Side-chain swaps in a minibinder directed at DrrA

The starting design is a 64-residue minibinder that rests its second and third helices against DrrA, the daunorubicin/doxorubicin resistance ATP-binding protein.

Target sequence: MTGEEIIKVSRLTKIYNGSKKPAVDDLSFVVREREIFGLLGPNGAGKSTTIMALCGLLKIDSGNISVFGLDVRKKGQEIRREIGVAPQEIALFPTLTAYENLSYFGRMYGLDGTTIRRRAKDFLELFGLTEKANSRVIHFSGGMKRRLNLITALLHSPRLLILDEPTSGVDVQSRKMILDYLLALKSDGITVIYSSHLLEEAEKVCSRFAILDVGRLISEGKPADLLAGNGGFGNLEQMFLGLTGRGTRD

Starting design: MLPEEYRKYFQMVKEADPDTLEFILLIDAVEEDEDPEEIEEDLLEEVINGFKILLEILEEKRNR

Modelled complex:
Amino acid sequence: MTGEEIIKVSRLTKIYNGSKKPAVDDLSFVVREREIFGLLGPNGAGKSTTIMALCGLLKIDSGNISVFGLDVRKKGQEIRREIGVAPQEIALFPTLTAYENLSYFGRMYGLDGTTIRRRAKDFLELFGLTEKANSRVIHFSGGMKRRLNLITALLHSPRLLILDEPTSGVDVQSRKMILDYLLALKSDGITVIYSSHLLEEAEKVCSRFAILDVGRLISEGKPADLLAGNGGFGNLEQMFLGLTGRGTRD
Amino acid sequence: MLPEEYRKYFQMVKEADPDTLEFILLIDAVEEDEDPEEIEEDLLEEVINGFKILLEILEEKRNR
Repeated sequence: MTGEEIIKVSRLTKIYNGSKKPAVDDLSFVVREREIFGLLGPNGAGKSTTIMALCGLLKIDSGNISVFGLDVRKKGQEIRREIGVAPQEIALFPTLTAYENLSYFGRMYGLDGTTIRRRAKDFLELFGLTEKANSRVIHFSGGMKRRLNLITALLHSPRLLILDEPTSGVDVQSRKMILDYLLALKSDGITVIYSSHLLEEAEKVCSRFAILDVGRLISEGKPADLLAGNGGFGNLEQMFLGLTGRGTRD
Repeated sequence: MLPEEYRKYFQMVKEADPDTLEFILLIDAVEEDEDPEEIEEDLLEEVINGFKILLEILEEKRNR
């Protein structure tokens, strides 16, 4: 099921103040509707910077970004209403309960209280957090925080879900719940950007990839095309090591 | 104006719960010392709304 291009990144460059080296350097790629698209590479490769730029949360130095056919610089607020983001650093209020966190994010998206209560209940149940709804997040395990962080991104029924390292630092059961849910979203026709440095995991979930290193695009495409086109590597992890001399976990 | 409103609510949240202020800024990718006059109007409006909502939730929590 191939959709139209809903994200187009053209020659994106970002240099943070005080840095001589770009965090992202002349990066181009596209994402199609109804894909789980992998934005892959080691930590520091530019994944989070790229995600923030896609959301209109980051002033870029050059390039163009279109999301849903809208220029991210001009229509950022409109775009953000249709995007759910679960960032790498857990963005949850530790002194608030799980439900209070969901209320905050639901209200930010403009949902009314009845909708928030219903959806929060349903998602907490889906992710095995019903018994913790009124517990403060500071007491949550890493896996519970990751699952709750994902719920905050889903309350408003986004057209695009962006997940930055969604399985980092989680237990086996939480990882399985998250990955199983991503596959269900794909079946429901939702577009997902999946950011990871865990190439083996990404191969199991994603249909297409952009692989970054040191702010630059190393390769983009479907797994089979990437592996064949780069010397016949057995998997993406071997390919990345072969092309860069480093692992993504290093 | 939005920059003045930002400064007002920024201070109110900081006084009410400085830990939650940090997380609102993190969510919106805004630095604590950033000049609100240099933030794009759309993003500035969203951050201000976040401050207001957090204050509402903290008040509701206090009244339980």

Binder helix 2 lies mainly along a target loop, with T20, F23 and I24 gathered around target F93, and I27 against target A91 and F105. Helix 3 sets I53, L54 and I57 around target Y104. Salt bridges flank this patch, joining binder E46 to target R80, binder E56 and E60 to target R107, and binder K61 and R64 to target E100. All structures and outcomes here are computed predictions, not laboratory measurements. Each mutant is built on and compared with the running best, initially the starting design.

1. In the E46D mutant, the predicted interaction with the target is preserved. Binder E46 lies against target Q77 and pairs with R80, whereas the shorter aspartate only grazes target Q77 and M108. The salt bridge therefore seems to contribute little. The swap is not carried forward.

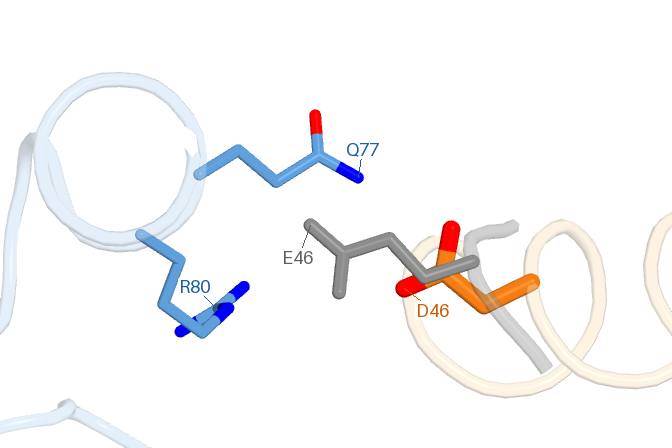
E46D beside target Q77 and R80, with the old side chain in gray, the new one in orange and target residues in blue. Dashes in these pictures mark polar contacts in a single prediction; the discussion ignores those that don't recur across predictions.

2. In the I57N/K61H mutant, predicted recognition of the target is far poorer. Binder I57 normally sits among target E100, S103, Y104 and R107, while K61 pairs with that same glutamate. The mutant cannot be placed reliably on the target. Putting a polar amide in a hydrophobic seat is a plausible cause, although the two swaps are not separated. Neither is kept.

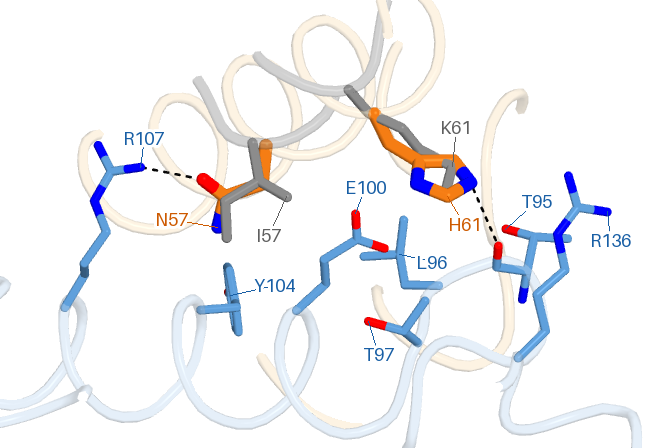
I57N and K61H with target T95, L96, T97, E100, Y104, R107 and R136.

3. I53Y likely makes the design a much looser binder than the running best. The isoleucine meets target Y104, R107 and M108. Tyrosine retains the latter two but loses Y104, and binder I57 comes away from target R107. The larger ring probably fits poorly and disturbs its neighbor, and I53 stays.

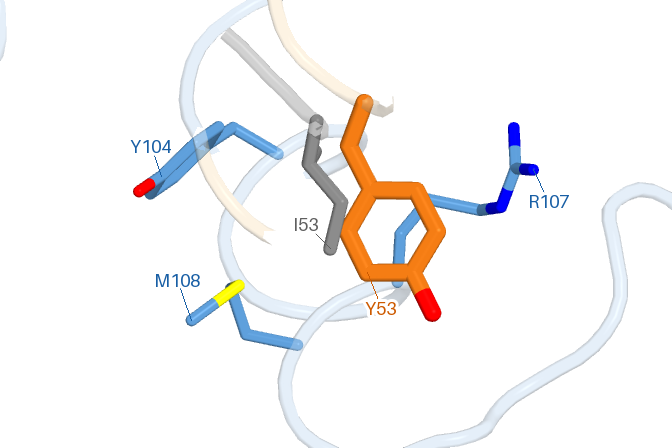
I53Y with target Y104, R107 and M108.

4. For the K61S mutant, the modelled interface binds about as well as before. A serine hydrogen bond replaces the lysine's packing and salt bridge with target E100, and the distant pairing of binder E46 with target R80 also lapses. A positive charge thus appears optional at position 61. The running best is unchanged.

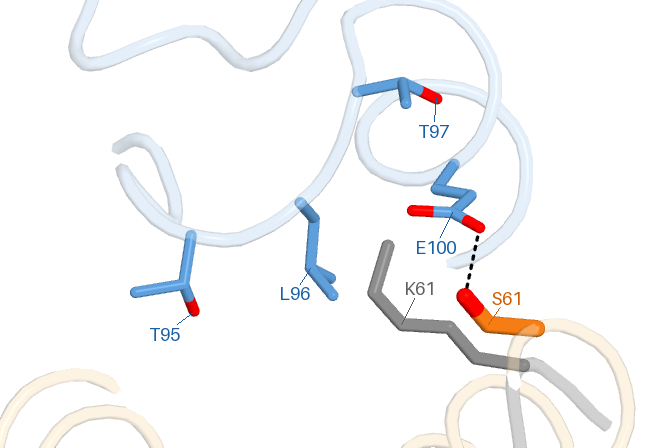
K61S with target T95, L96, T97 and E100.

5. The R64N mutant presumably binds on par with the running best. The binder's terminal arginine forms a salt bridge with target E100, while asparagine finds no lasting partner. An ion pair at a flexible chain end may be worth little, particularly with binder K61 available to the same glutamate. The swap is set aside.

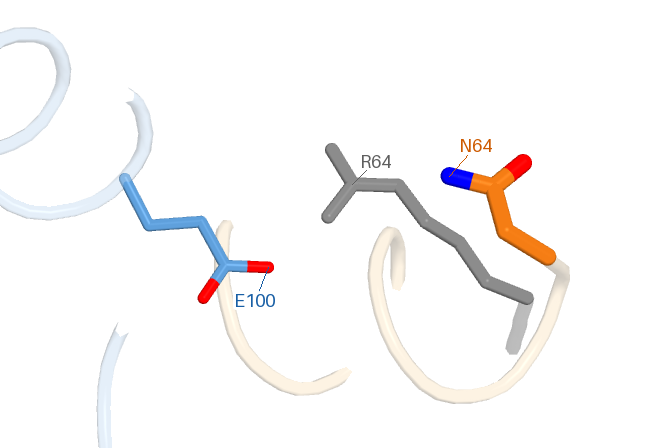
R64N with target E100.

6. D28M is probably indistinguishable from the running best in predicted binding. The aspartate brushes target L57, and methionine makes similarly marginal contact with target Y104 and M108. Elsewhere, binder F23 picks up target A91 and L92 as binder I27 leaves target F105. Contacts seem to be redistributed without net benefit, and D28 remains.

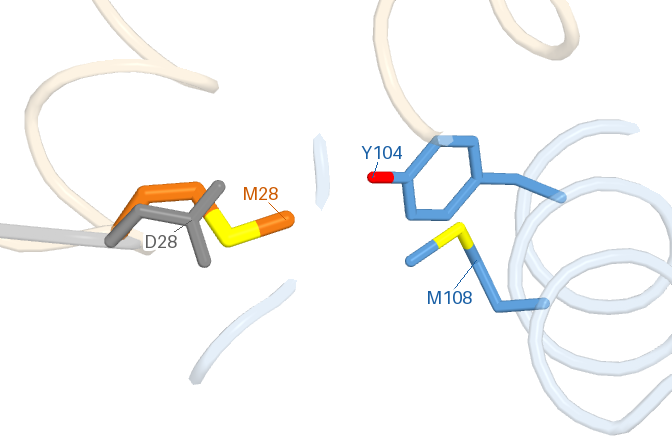
D28M with target Y104 and M108, the old binder superimposed on the new pose.

7. In the G50Y mutant, the predicted interaction with the target is greatly weakened. Binder G50 lies just within reach of target Y104 and M108, and with tyrosine there no dependable bound arrangement emerges. Glycine probably lets helix 3 approach closely, leaving no room for an aromatic ring. The swap is dropped.

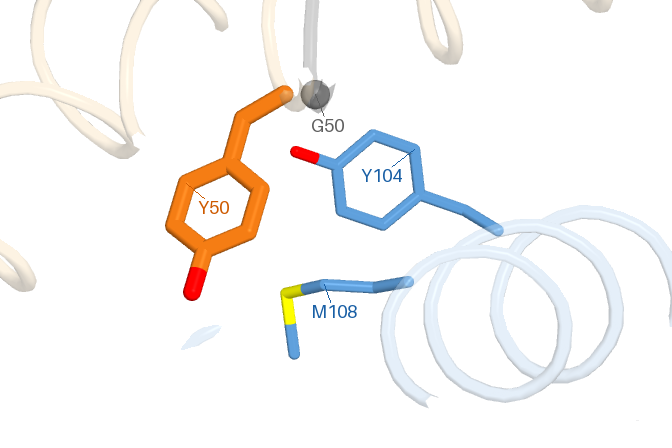
G50Y with target Y104 and M108.

8. In the D42P/G50S mutant, computed recognition of the target is poorer. Proline gives up the contact of binder D42 with target Q77. Serine nestles against target Y104 and M108 and hydrogen-bonds to the tyrosine, while binder F23 gains target A91 and L92, so added contacts do not guarantee improvement. Proline may disturb helix 3, or even serine may crowd position 50, but this pair cannot distinguish the two. Both are discarded.

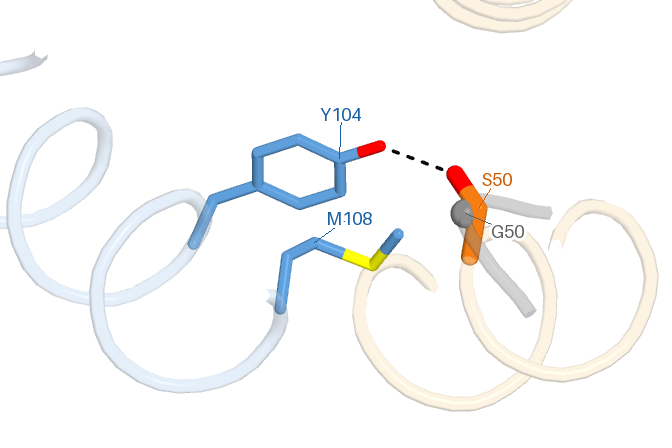
G50S with target Y104 and M108.

9. L54H with I57R is expected to make a much looser binder than the running best. Both original side chains press on target Y104, and binder I57 also reaches target E100, S103 and R107. The mutant's placement is too uncertain to assign contacts. The swaps plausibly spoil the hydrophobic face of helix 3, and the new arginine may also repel target R107. Neither is carried forward.

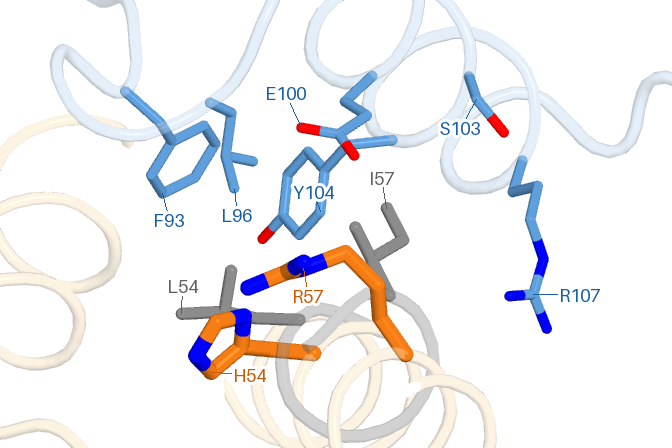
L54H and I57R with target F93, L96, E100, S103, Y104 and R107.

10. For the I27V/I57A mutant, the interface is predicted to bind far worse. Valine shortens the side chain facing target A91 and F105, alanine removes most of the one beside target Y104 and R107, and no trustworthy pose results. Lost hydrophobic packing is the likely cause. Mutants 2 and 9 also point to binder I57, though in each it changes alongside another residue. The starting design remains the running best.

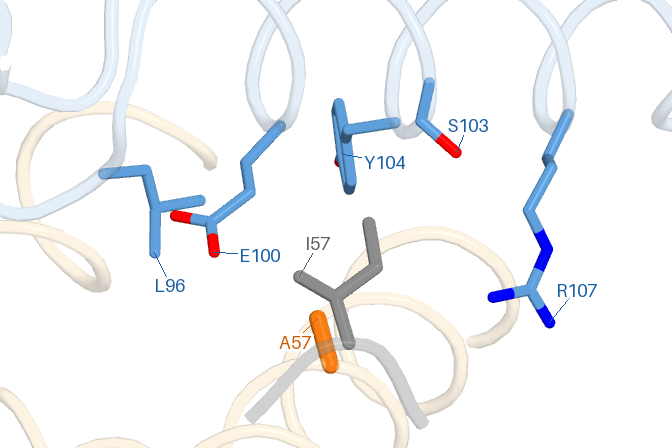
I57A with target L96, E100, S103, Y104 and R107.

11. The N49S mutant is expected to show binding on par with the running best. Asparagine and serine both merely skim target M108, which suggests a peripheral position. Binder F23 trades target P94 for A91 and L92 with no evident effect. The swap is not retained.

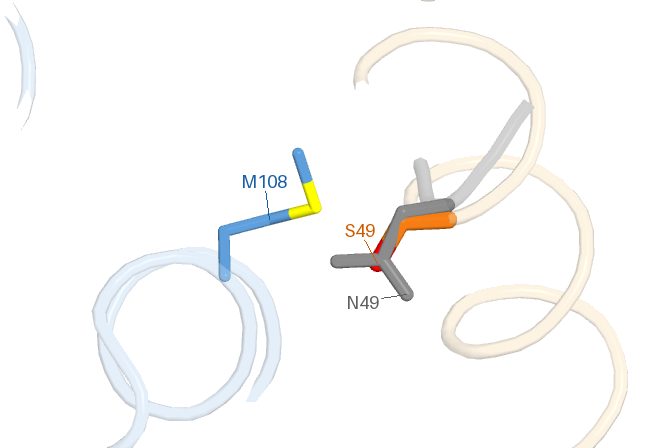
N49S with target M108.

12. A29I is flagged as probably looser than the running best in predicted binding. This binder loop alanine lightly touches target M52 and L57, and isoleucine keeps only the faint contact with M52. The contacts do not explain the decline, although a branched side chain might strain the loop. A29 stays.

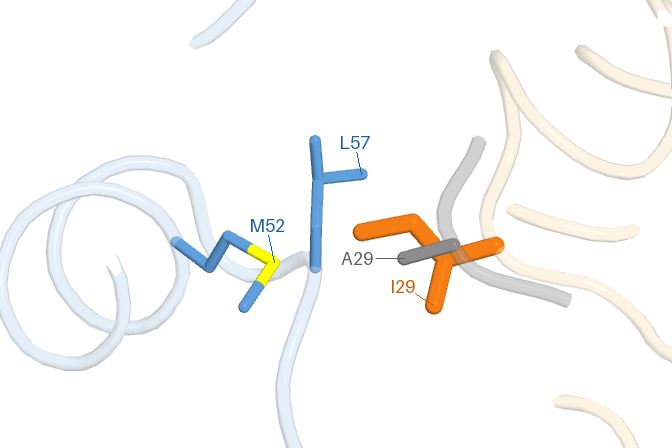
A29I with target M52 and L57.

13. In the T20S mutant, the predicted interaction with the target is strengthened. Serine rests on target F93 as threonine does, while binder F23 gains target A91 and L92 and binder I27 loses target F105. The same shifts bring no benefit in mutant 6, so they do not account for the gain. Removing a methyl group may let helix 2 settle more comfortably against the loop. This mutant becomes the running best.

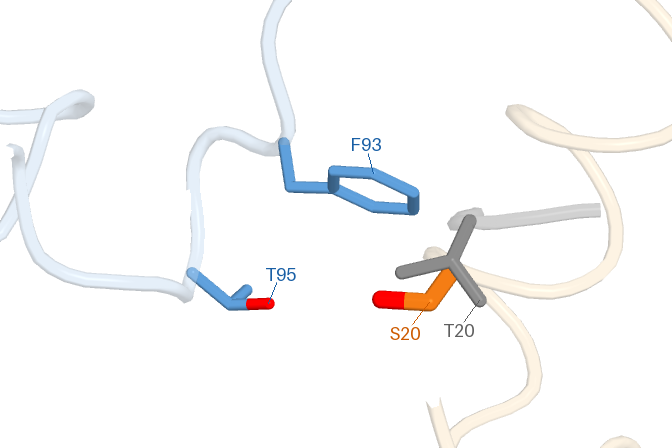
T20S with target F93 and T95.

14. In the D28F mutant, built on T20S, predicted recognition of the target is better. The aspartate has no stable partner in this background, whereas phenylalanine lies against target M108. Binder I27 gains target A91 and F105, and binder D42 adds a backbone hydrogen bond with target Q77, although binder I57 loses target E100 and S103. An aromatic ring suits a methionine surface and may cover it better than the flexible side chain in mutant 6, though that mutant also lacks T20S. D28F joins the running best.

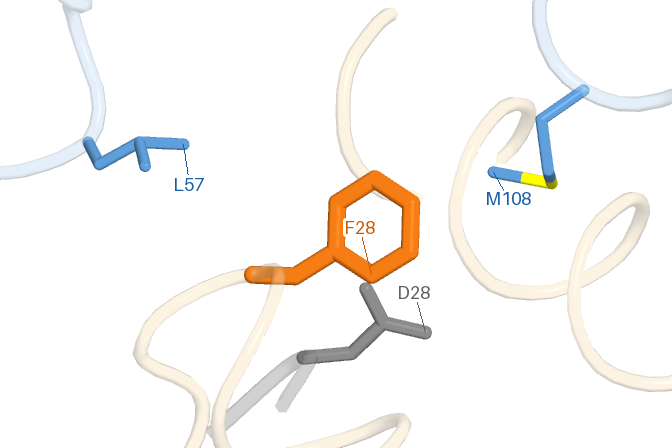
D28F with target L57 and M108.

15. F23T with L26K is predicted to make a tighter binder than the running best. Binder F23 spans target A91 through P94. Threonine gives up the proline, keeps the rest and hydrogen-bonds to the backbone of target L92. Binder L26 touches target E89 and A91, whereas lysine keeps only the glutamate and forms a salt bridge with it. Binder I27 also moves from target A91 to F93. Both swaps appear to supply partners for the loop's polar groups, but neither can be credited alone. Both are kept.

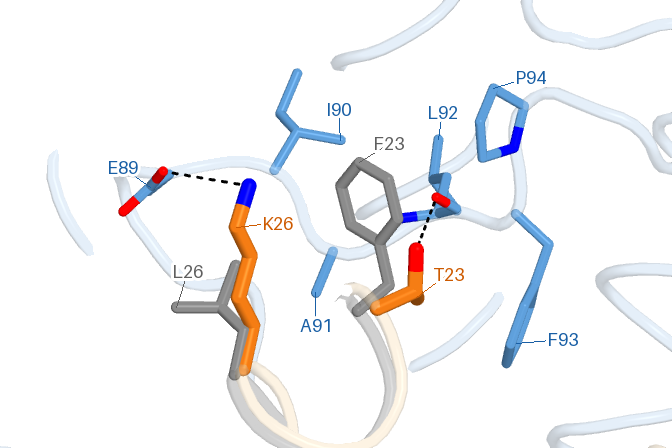
F23T and L26K with target E89, I90, A91, L92, F93 and P94.

The best design overall carries T20S, F23T, L26K and D28F. It is predicted to bind far better than the starting design, and its interface is modelled with confidence.

Final design: MLPEEYRKYFQMVKEADPDSLETILKIFAVEEDEDPEEIEEDLLEEVINGFKILLEILEEKRNR

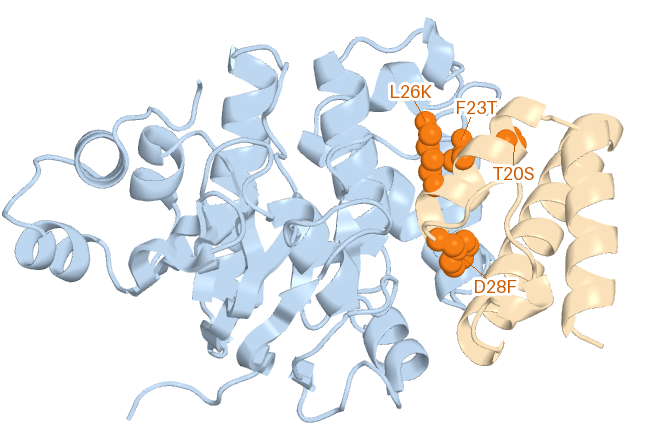
The whole final complex, with the target in pale blue, the binder in pale orange and side chains that differ from the start as orange spheres.

The predictions favor a hydrophobic center with polar partners at its edges. On binder helix 3, this means aliphatic side chains at 53, 54 and 57 around target Y104, with glycine at 50 allowing a close approach. On helix 2, it means serine at 20 and the retained isoleucines at 24 and 27 around target F93, plus phenylalanine at 28 against target M108. A small hydrogen-bonding residue at 23 and a positive charge at 26 are favored as a pair, facing the target's L92 backbone and E89. The salt bridges from binder positions 46, 61 and 64 each appear dispensable, while those from 56 and 60 to target R107 remain untested. The predictions disfavor large rings at binder positions 50 and 53, isoleucine at 29, proline at 42 combined with serine at 50, and combinations that shrink I57 or make it polar.